# Shaping a nanobody against the toxin RelE

The target is RelE from Pseudomonadota, the toxin of a toxin–antitoxin addiction module. The site is a mostly helical surface that mixes hydrophobic and charged side chains.

Target sequence: MKIQILETAELGIRWMKRYFLSNPQLHSADAFHNYNSAKKLLKEHPYTGEKYESHDEVRELNISKTTFSILYTFKLDTIYIMDIRDQRGNRSADALKKYTTELRKKYDL

Starting nanobody: QVQLQESGGGLVQAGGSLRLSCAASGRAYALAPIGWFRQAPGKEREFVAAVTTDDDDTYYADSVKGRFTISRDNAKNTVFLQMNSLKPEDTAVYYCAGALIVLGLFNPDDYDYWGKGTQVTVSS

A model of the two together, with the target as the first chain:
Amino acid sequence: MKIQILETAELGIRWMKRYFLSNPQLHSADAFHNYNSAKKLLKEHPYTGEKYESHDEVRELNISKTTFSILYTFKLDTIYIMDIRDQRGNRSADALKKYTTELRKKYDL
Amino acid sequence: QVQLQESGGGLVQAGGSLRLSCAASGRAYALAPIGWFRQAPGKEREFVAAVTTDDDDTYYADSVKGRFTISRDNAKNTVFLQMNSLKPEDTAVYYCAGALIVLGLFNPDDYDYWGKGTQVTVSS
């Protein structure tokens, strides 16, 4: 399967990168390695992320040893990374469902 | 954390070939793209080629397509740039670069680690 990073996810990726690079006491190389490993896992096993409650098409995969997760869907042969979410942001289930529905509509997913 | 060291530069006649190597050390396992940039005197750094380490996909600047080949060794600690059919306009300092995340492959500002560069001079 292929990975496509949507524009909405690029902002989250750049924020996560800045966060870890600005904190050298954290194991930033391991965090990015775990992010890249999570992407590889999705390419081989697209169903490995947990379904968010009330979503049939959207999944979330935690990035090991971080507070970040990959919010994604997949269609045909492509994994669409929709967002990189900092789980400390504390969105309600309803707000997250509305957000992901809007993203899928925006990108015809 | 990550160190990159280029080798294989030198003087070569037009039409000739040269192979650059980039040895990655330290936490190099974390690099997502590794690539090559070059800078000619009086010009900005420009993208040459890159490989993404998770799928081994390769990317090339239009000016080098069909002449240059980027590859990785089986141990994935070394990246090579095979340069064939060299032209005087290929004369530059060649830099190996790596990043922790794949974003803009063609933009030097998206690369986090840089080698010191190796001079390639193509004489007519």
């Amino acid at each position: 399967m292929k990975i496509q990073i949507l524009e909405t996810a690029e902002l989250g990726i750049r924020w996560m990168k800045r966060y870890f690079l600005s904190n050298p006491q954290l194991h930033s190389a391991d965090a990015f390695h775990n992010y890249n490993s999570a992407k590889k896992l999705l390419k081989e096993h697209p169903y490995t992320g947990e379904k968010y409650e009330s979503h049939d098409e959207v999944r979330e995969l935690n990035i090991s040893k971080t507070t970040f997760s990959i919010l994604y869907t997949f269609k045909l042969d492509t994994i669409y990374i929709m967002d990189i979410r900092d789980q400390r942001g504390n969105r309600s289930a309803d707000a997250l469902k509305k957000y992901t529905t809007e993203l899928r509509k925006k990108y015809d997913l | 954390q990550v160190q990159l060291q280029e080798s294989g530069g030198g003087l070569v006649q037009a039409g000739g070939s040269l192979r650059l190597s980039c040895a990655a050390s330290g936490r190099a396992y974390a690099l997502a793209p590794i690539g090559w940039f070059r800078q000619a005197p009086g010009k900005e750094r420009e993208f040459v080629a890159a490989v993404t380490t998770d799928d081994d996909d390769t990317y090339y600047a239009d000016s080098v397509k069909g002449r240059f080949t980027i590859s990785r060794d089986n141990a994935k600690n070394t990246v090579f740039l095979q340069m064939n059919s060299l032209k005087p306009e290929d004369t530059a300092v060649y830099y190996c670069a790596g990043a922790l995340i794949v974003l803009g492959l063609f933009n030097p500002d998206d690369y986090d680690y840089w080698g010191k560069g190796t001079q390639v001079t193509v004489s007519s």

Numbering runs sequentially along each chain and follows no antibody scheme. All structures and binding outcomes here are computed predictions, not measurements. Each step mutates the running best and is compared with it.

## CDR3 and its neighbouring loops

Step 1 combines L100Y, I101G and D110S in CDR3. The variant is predicted to bind less avidly than the starting design. Originally, L100 rests on target F32, I101 sits among target I13, K17, F32 and Y35, and D110 forms a salt bridge with target R14. The variant has no reliable pose. Losing both hydrophobic bulk and a charge could explain this, but the effects cannot be separated.

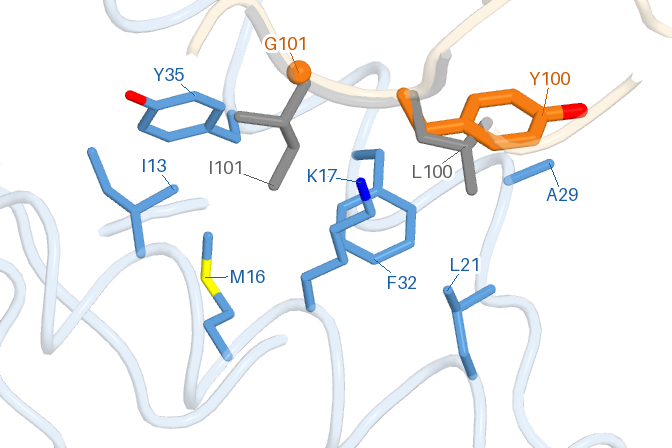
L100Y and I101G laid onto the earlier pose near target I13, K17, F32 and Y35, with old side chains gray, new ones orange and target residues blue. Only one of the repeated predictions is pictured each time, with dashes for its possible hydrogen bonds; the text follows the consensus of the predictions, so the two can differ.

Step 2 pairs D55Y with L100Y, which likely leaves complex formation unaffected. In CDR2, Y55 only brushes target K40. Y100 spreads across target L21, A29 and F32 but lacks the leucine's backbone hydrogen bond to target N36. A ring can apparently fit here, yet the starting design stays.

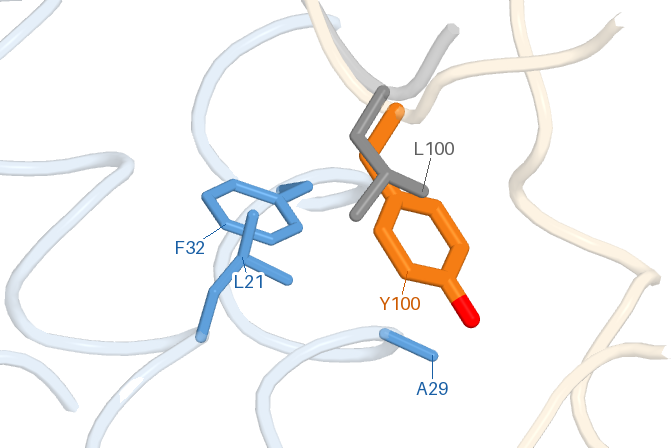
L100Y beside target L21, A29 and F32.

Step 3 brings A32G, D54I and I101V, and is a keeper, predicted to bind better. The aspartate at CDR2 position 54 had no lasting contact, whereas isoleucine lies against target N36 and K40, plausibly using the lysine's hydrocarbon stem. V101 retains target I13, F32 and Y35, and G32 in CDR1 still only grazes target N36. The new packing is an attractive explanation, though credit belongs to the trio.

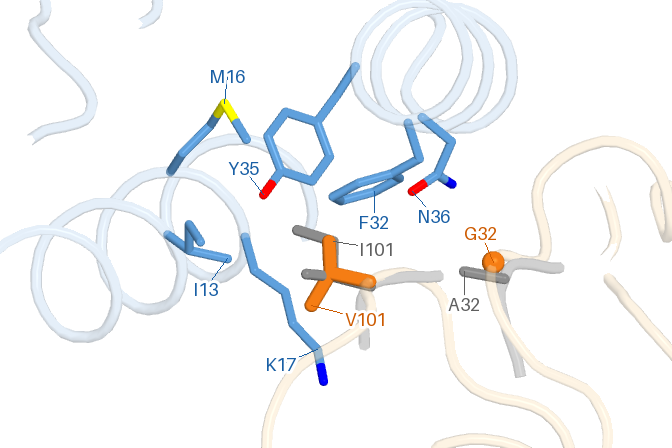
I101V and A32G with target I13, F32, Y35 and N36.

Step 4 tries I54F, L100Y and D110N. This variant is expected to bind far less avidly than the running best. No dependable pose emerges to replace I54's packing, L100's contacts with target L21 and F32, or D110's bridge to target R14. Since Y100 was tolerated in step 2, suspicion leans toward the ring at 54, the lost charge or the combination.

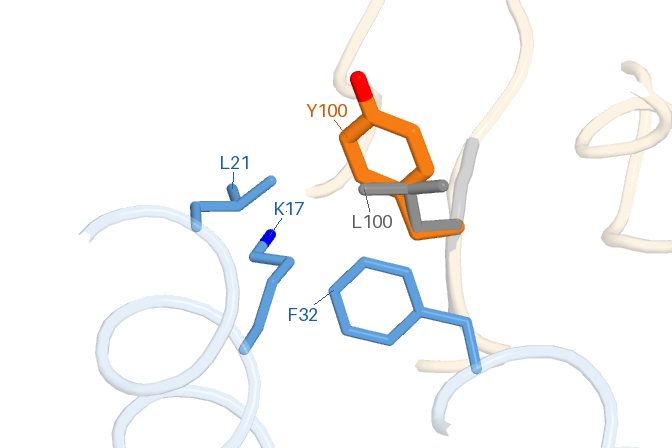
L100Y near target K17, L21 and F32.

Step 5, I54H with D57W, likely disfavors complex formation strongly. In the running best, I54 lies on target N36 and K40, while D57 pairs with target K43. The variant's placement is uncertain. A polar ring may suit the isoleucine's spot poorly, and tryptophan cannot form a salt bridge, but neither mutation is tested alone.

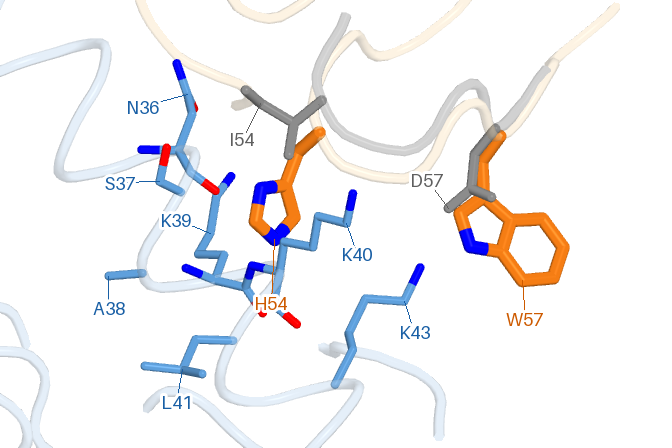
I54H and D57W laid onto the earlier pose near target N36, K39, K40 and K43.

Step 6 joins R27D and L31I in CDR1 with L100F, and is dropped, with much weaker binding predicted. Beforehand, R27 leans on target A29, L31 skims target N36, and L100 covers target L21 and F32. With no trustworthy pose afterward, we cannot choose between charge reversal and altered shape as the cause.

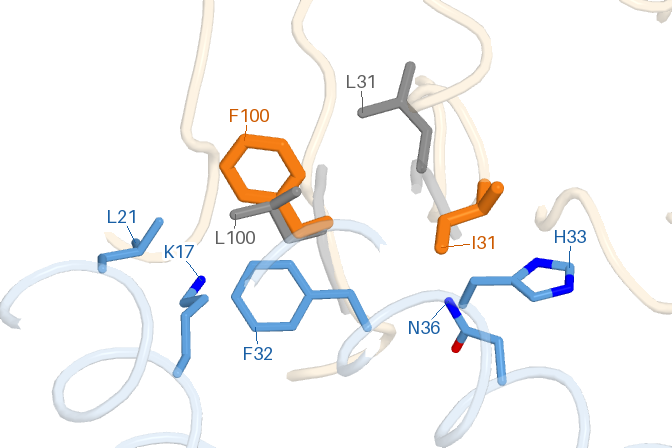
L100F and L31I near target L21, F32, H33 and N36.

## Loop residues at the edge of the interface

Step 7 makes V102A and F106S in CDR3. The variant is predicted to bind more avidly, and becomes the running best. Position 102 only grazes target I5 and K39 before and after, and 106 makes no steady contact in either form. The contacts do not explain the gain.

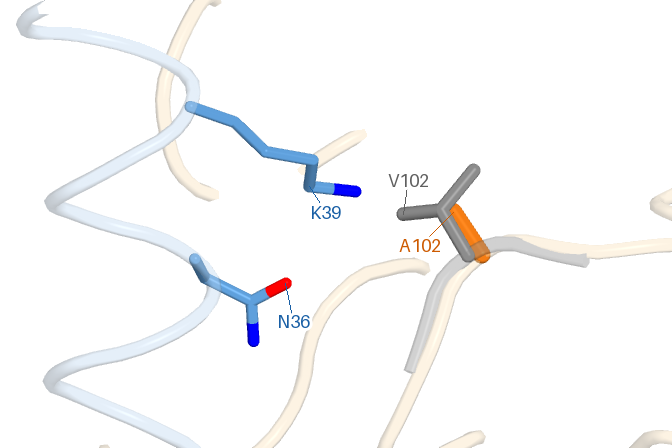
V102A beside target N36 and K39.

Step 8, G32P in CDR1, likely disfavors complex formation by a large margin. The glycine's faint touch on target N36 disappears. Binder R27 and A30 also leave target A29, and binder Y29 loses its backbone hydrogen bond to target H33. Proline's restricted backbone may reshape the loop, and new CDR3 contacts with target K17 do not compensate.

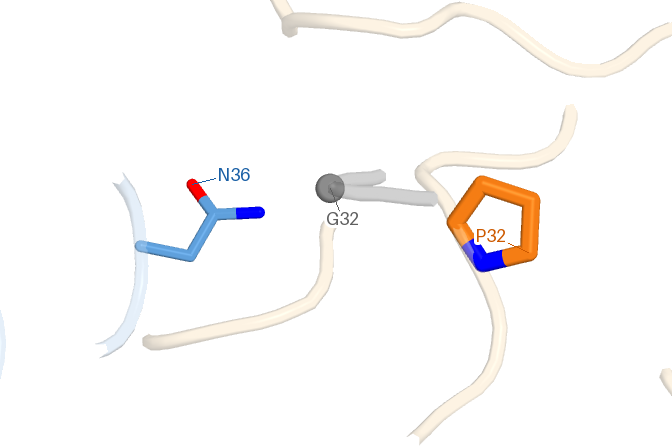
G32P beside target N36.

Step 9, P33A at the next CDR1 position, is kept, as it is expected to bind better. Neither residue holds a contact with the target, but binder L103 gains packing against target I5. The effect is presumably indirect, with the loops settling differently once the proline ring is gone.

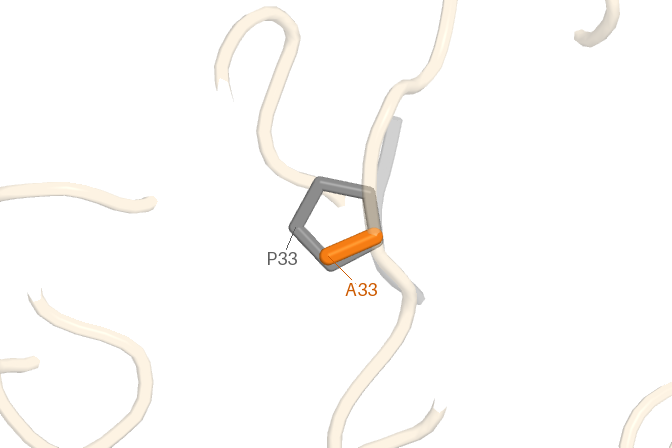
P33A, with no target residue close enough to draw.

Step 10 is T53F in CDR2, and the variant is predicted to bind about as well as the running best. Neither side chain engages the target. Nearby, binder D55 loses its packing and salt bridge with target K43, suggesting that this pairing is dispensable. T53 stays.

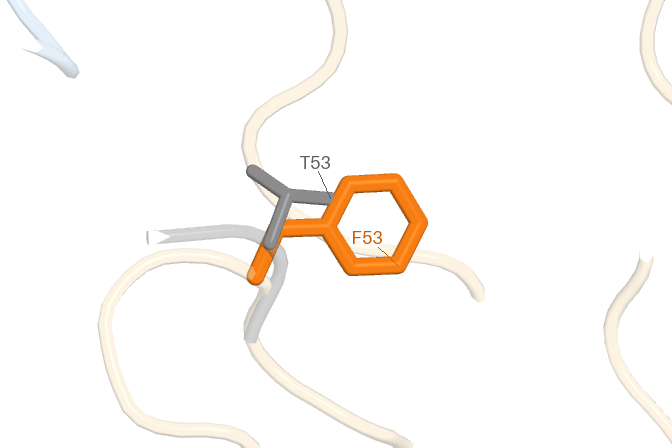
T53F, with no target residue within drawing range.

Step 11, A99N in CDR3, likely favors complex formation and is carried forward. Position 99 stays out of steady contact, but binder V101 gains packing on target K17 and a backbone hydrogen bond to target K39. The asparagine may help by positioning the loop.

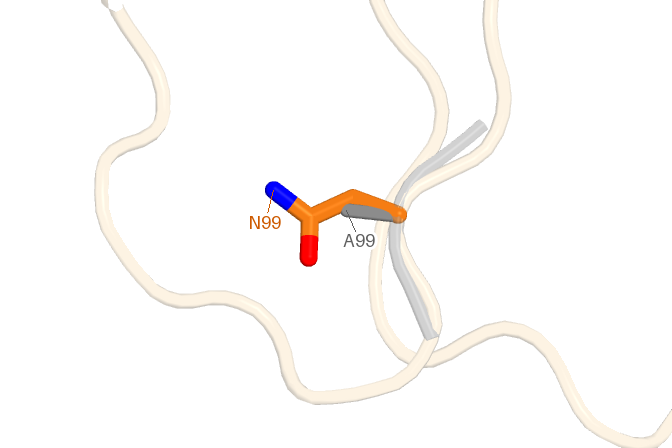
A99N, with no target residue near enough to show.

Step 12, D57G in CDR2, brings no predicted gain or loss. By now the aspartate only brushes target K43, and glycine makes no lasting contact. There is apparently little to lose, and D57 is retained.

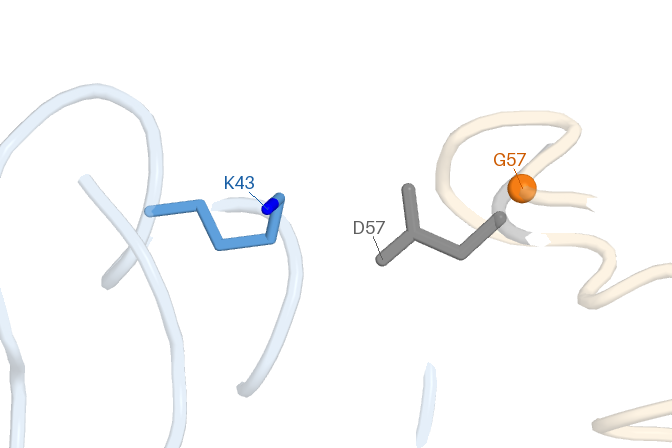
D57G beside target K43.

## The CDR3 tip

Step 13 is L103G. The variant is predicted to bind far less avidly than the running best. Leucine spans target I5, E10, I13 and R14, whereas glycine scarcely reaches this patch. Binder I54 and V101 also lose their contacts with target K39. The leucine probably acts as an anchor, covering the isoleucines and the stems of the charged residues.

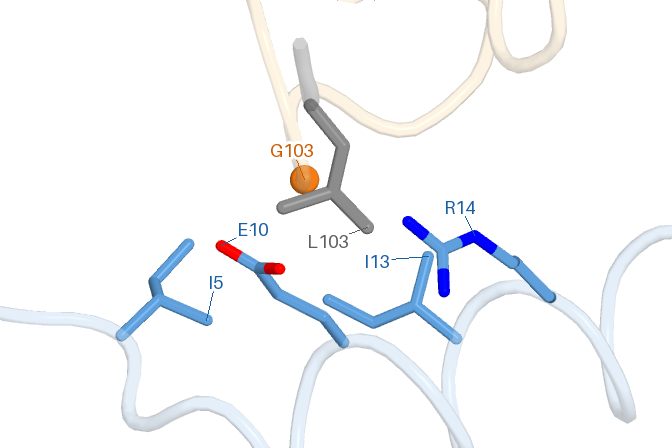
L103G with target I5, E10, I13 and R14.

Step 14, A102G, likely leaves complex formation unaffected, so alanine stays. Only a glancing contact with target K39 is lost. Adjacent loop residues can thus play very different roles: the same change to glycine matters at 103, where the side chain packs, and hardly at all here.

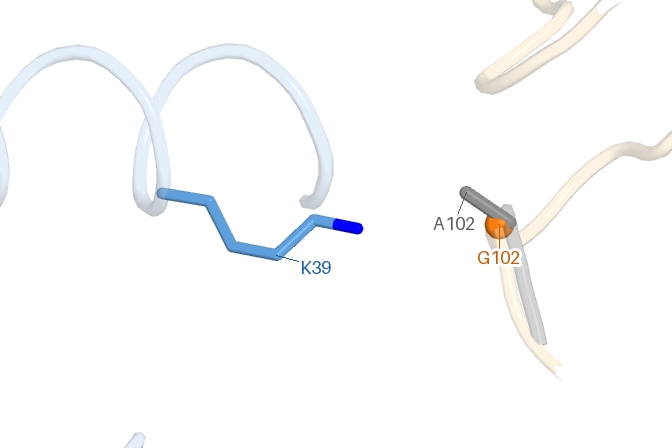
A102G beside target K39.

## CDR1 and the helix it shares with CDR3

Step 15, A30P in CDR1, is dropped, with weaker binding predicted. Alanine touches target A29 and makes a backbone hydrogen bond to target N36. Proline packs on target A29 and H33 but loses that bond, and binder Y29 loses its hydrogen bonds to target D30 and H33. With its rigid ring and no backbone NH, proline probably disturbs this polar network.

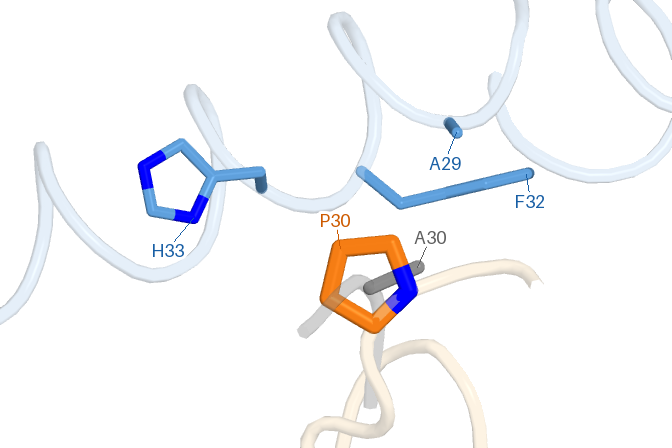
A30P with target A29, F32 and H33.

Step 16 is R27Y, and the variant is expected to bind about as well as the running best. Both side chains rest on target A29, which suggests that this contact needs no positive charge. R27 remains.

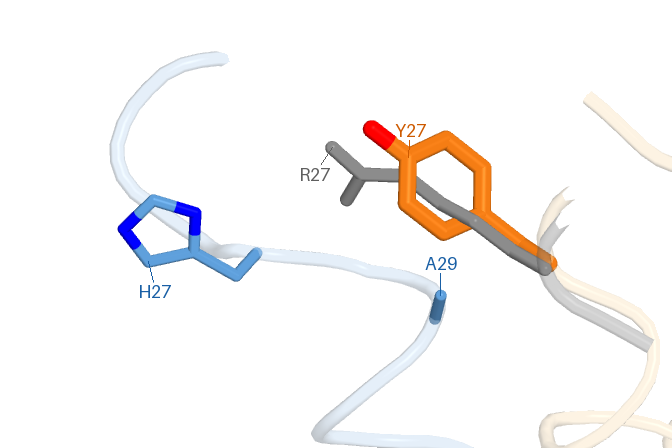
R27Y beside target H27 and A29.

Step 17, L100E in CDR3, likely disfavors complex formation. Glutamate keeps the contact with target F32 and the backbone hydrogen bond to target N36, and adds a salt bridge to target K17. Stripping water from a carboxylate beside a hydrophobic surface may cost more than the bridge repays, so leucine stays.

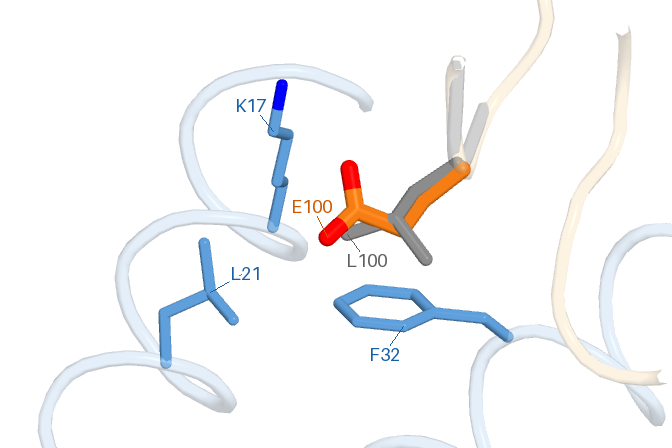
L100E with target K17, L21 and F32.

Step 18, A33G in CDR1, shows no predicted gain or loss and is not adopted. Neither residue engages the target. Step 9's benefit therefore seems to come from removing proline more than from alanine's methyl group.

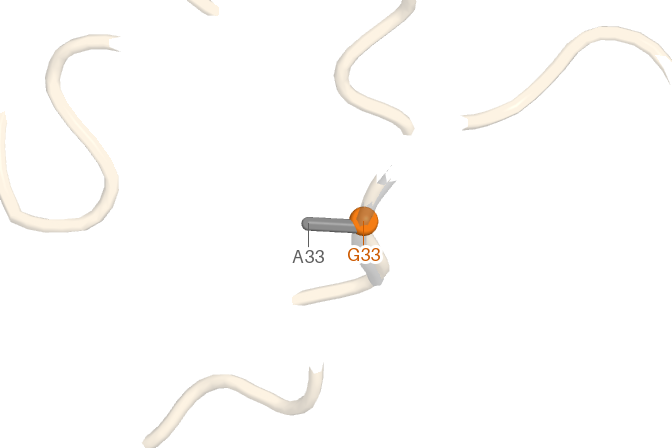
A33G, with no target residue close enough to draw.

## What the target wants

The overall best is the step 11 design, carrying A32G, P33A, D54I, A99N, I101V, V102A and F106S. Its interface is modelled with confidence, and it is predicted to bind far better than the start.

Final sequence: QVQLQESGGGLVQAGGSLRLSCAASGRAYALGAIGWFRQAPGKEREFVAAVTTIDDDTYYADSVKGRFTISRDNAKNTVFLQMNSLKPEDTAVYYCAGNLVALGLSNPDDYDYWGKGTQVTVSS

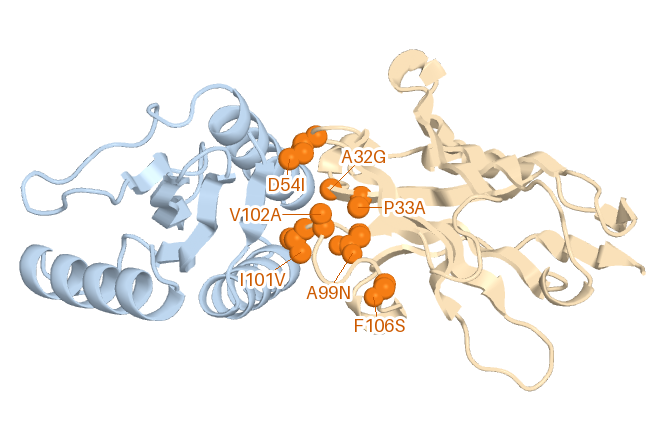
The final complex, with the target pale blue, the binder pale orange and side chains that differ from the start as orange spheres.

The predictions favor a hydrophobic CDR3 core: binder L100 on target F32, V101 among target I13, K17, F32 and Y35, and above all L103 on the patch around target I5 and I13. Binder D110 and D112 flank it, pairing with target R14 and K17, though neither acid is tested alone.

In CDR2, the favored design places aliphatic I54 on target N36, K39 and K40, while the acids near target K43 appear optional. In CDR1, it keeps Y29 hydrogen-bonded to target D30 and H33, and A30 to target N36.

The predictions argue against proline at binder positions 30, 32 and 33, glutamate at 100 and glycine at 103. Rings at 54 are suspect, but appear only alongside other mutations. Positions that make no direct contact, such as 33 and 99, also deserve attention, since they seem to govern how the contacting residues meet the target.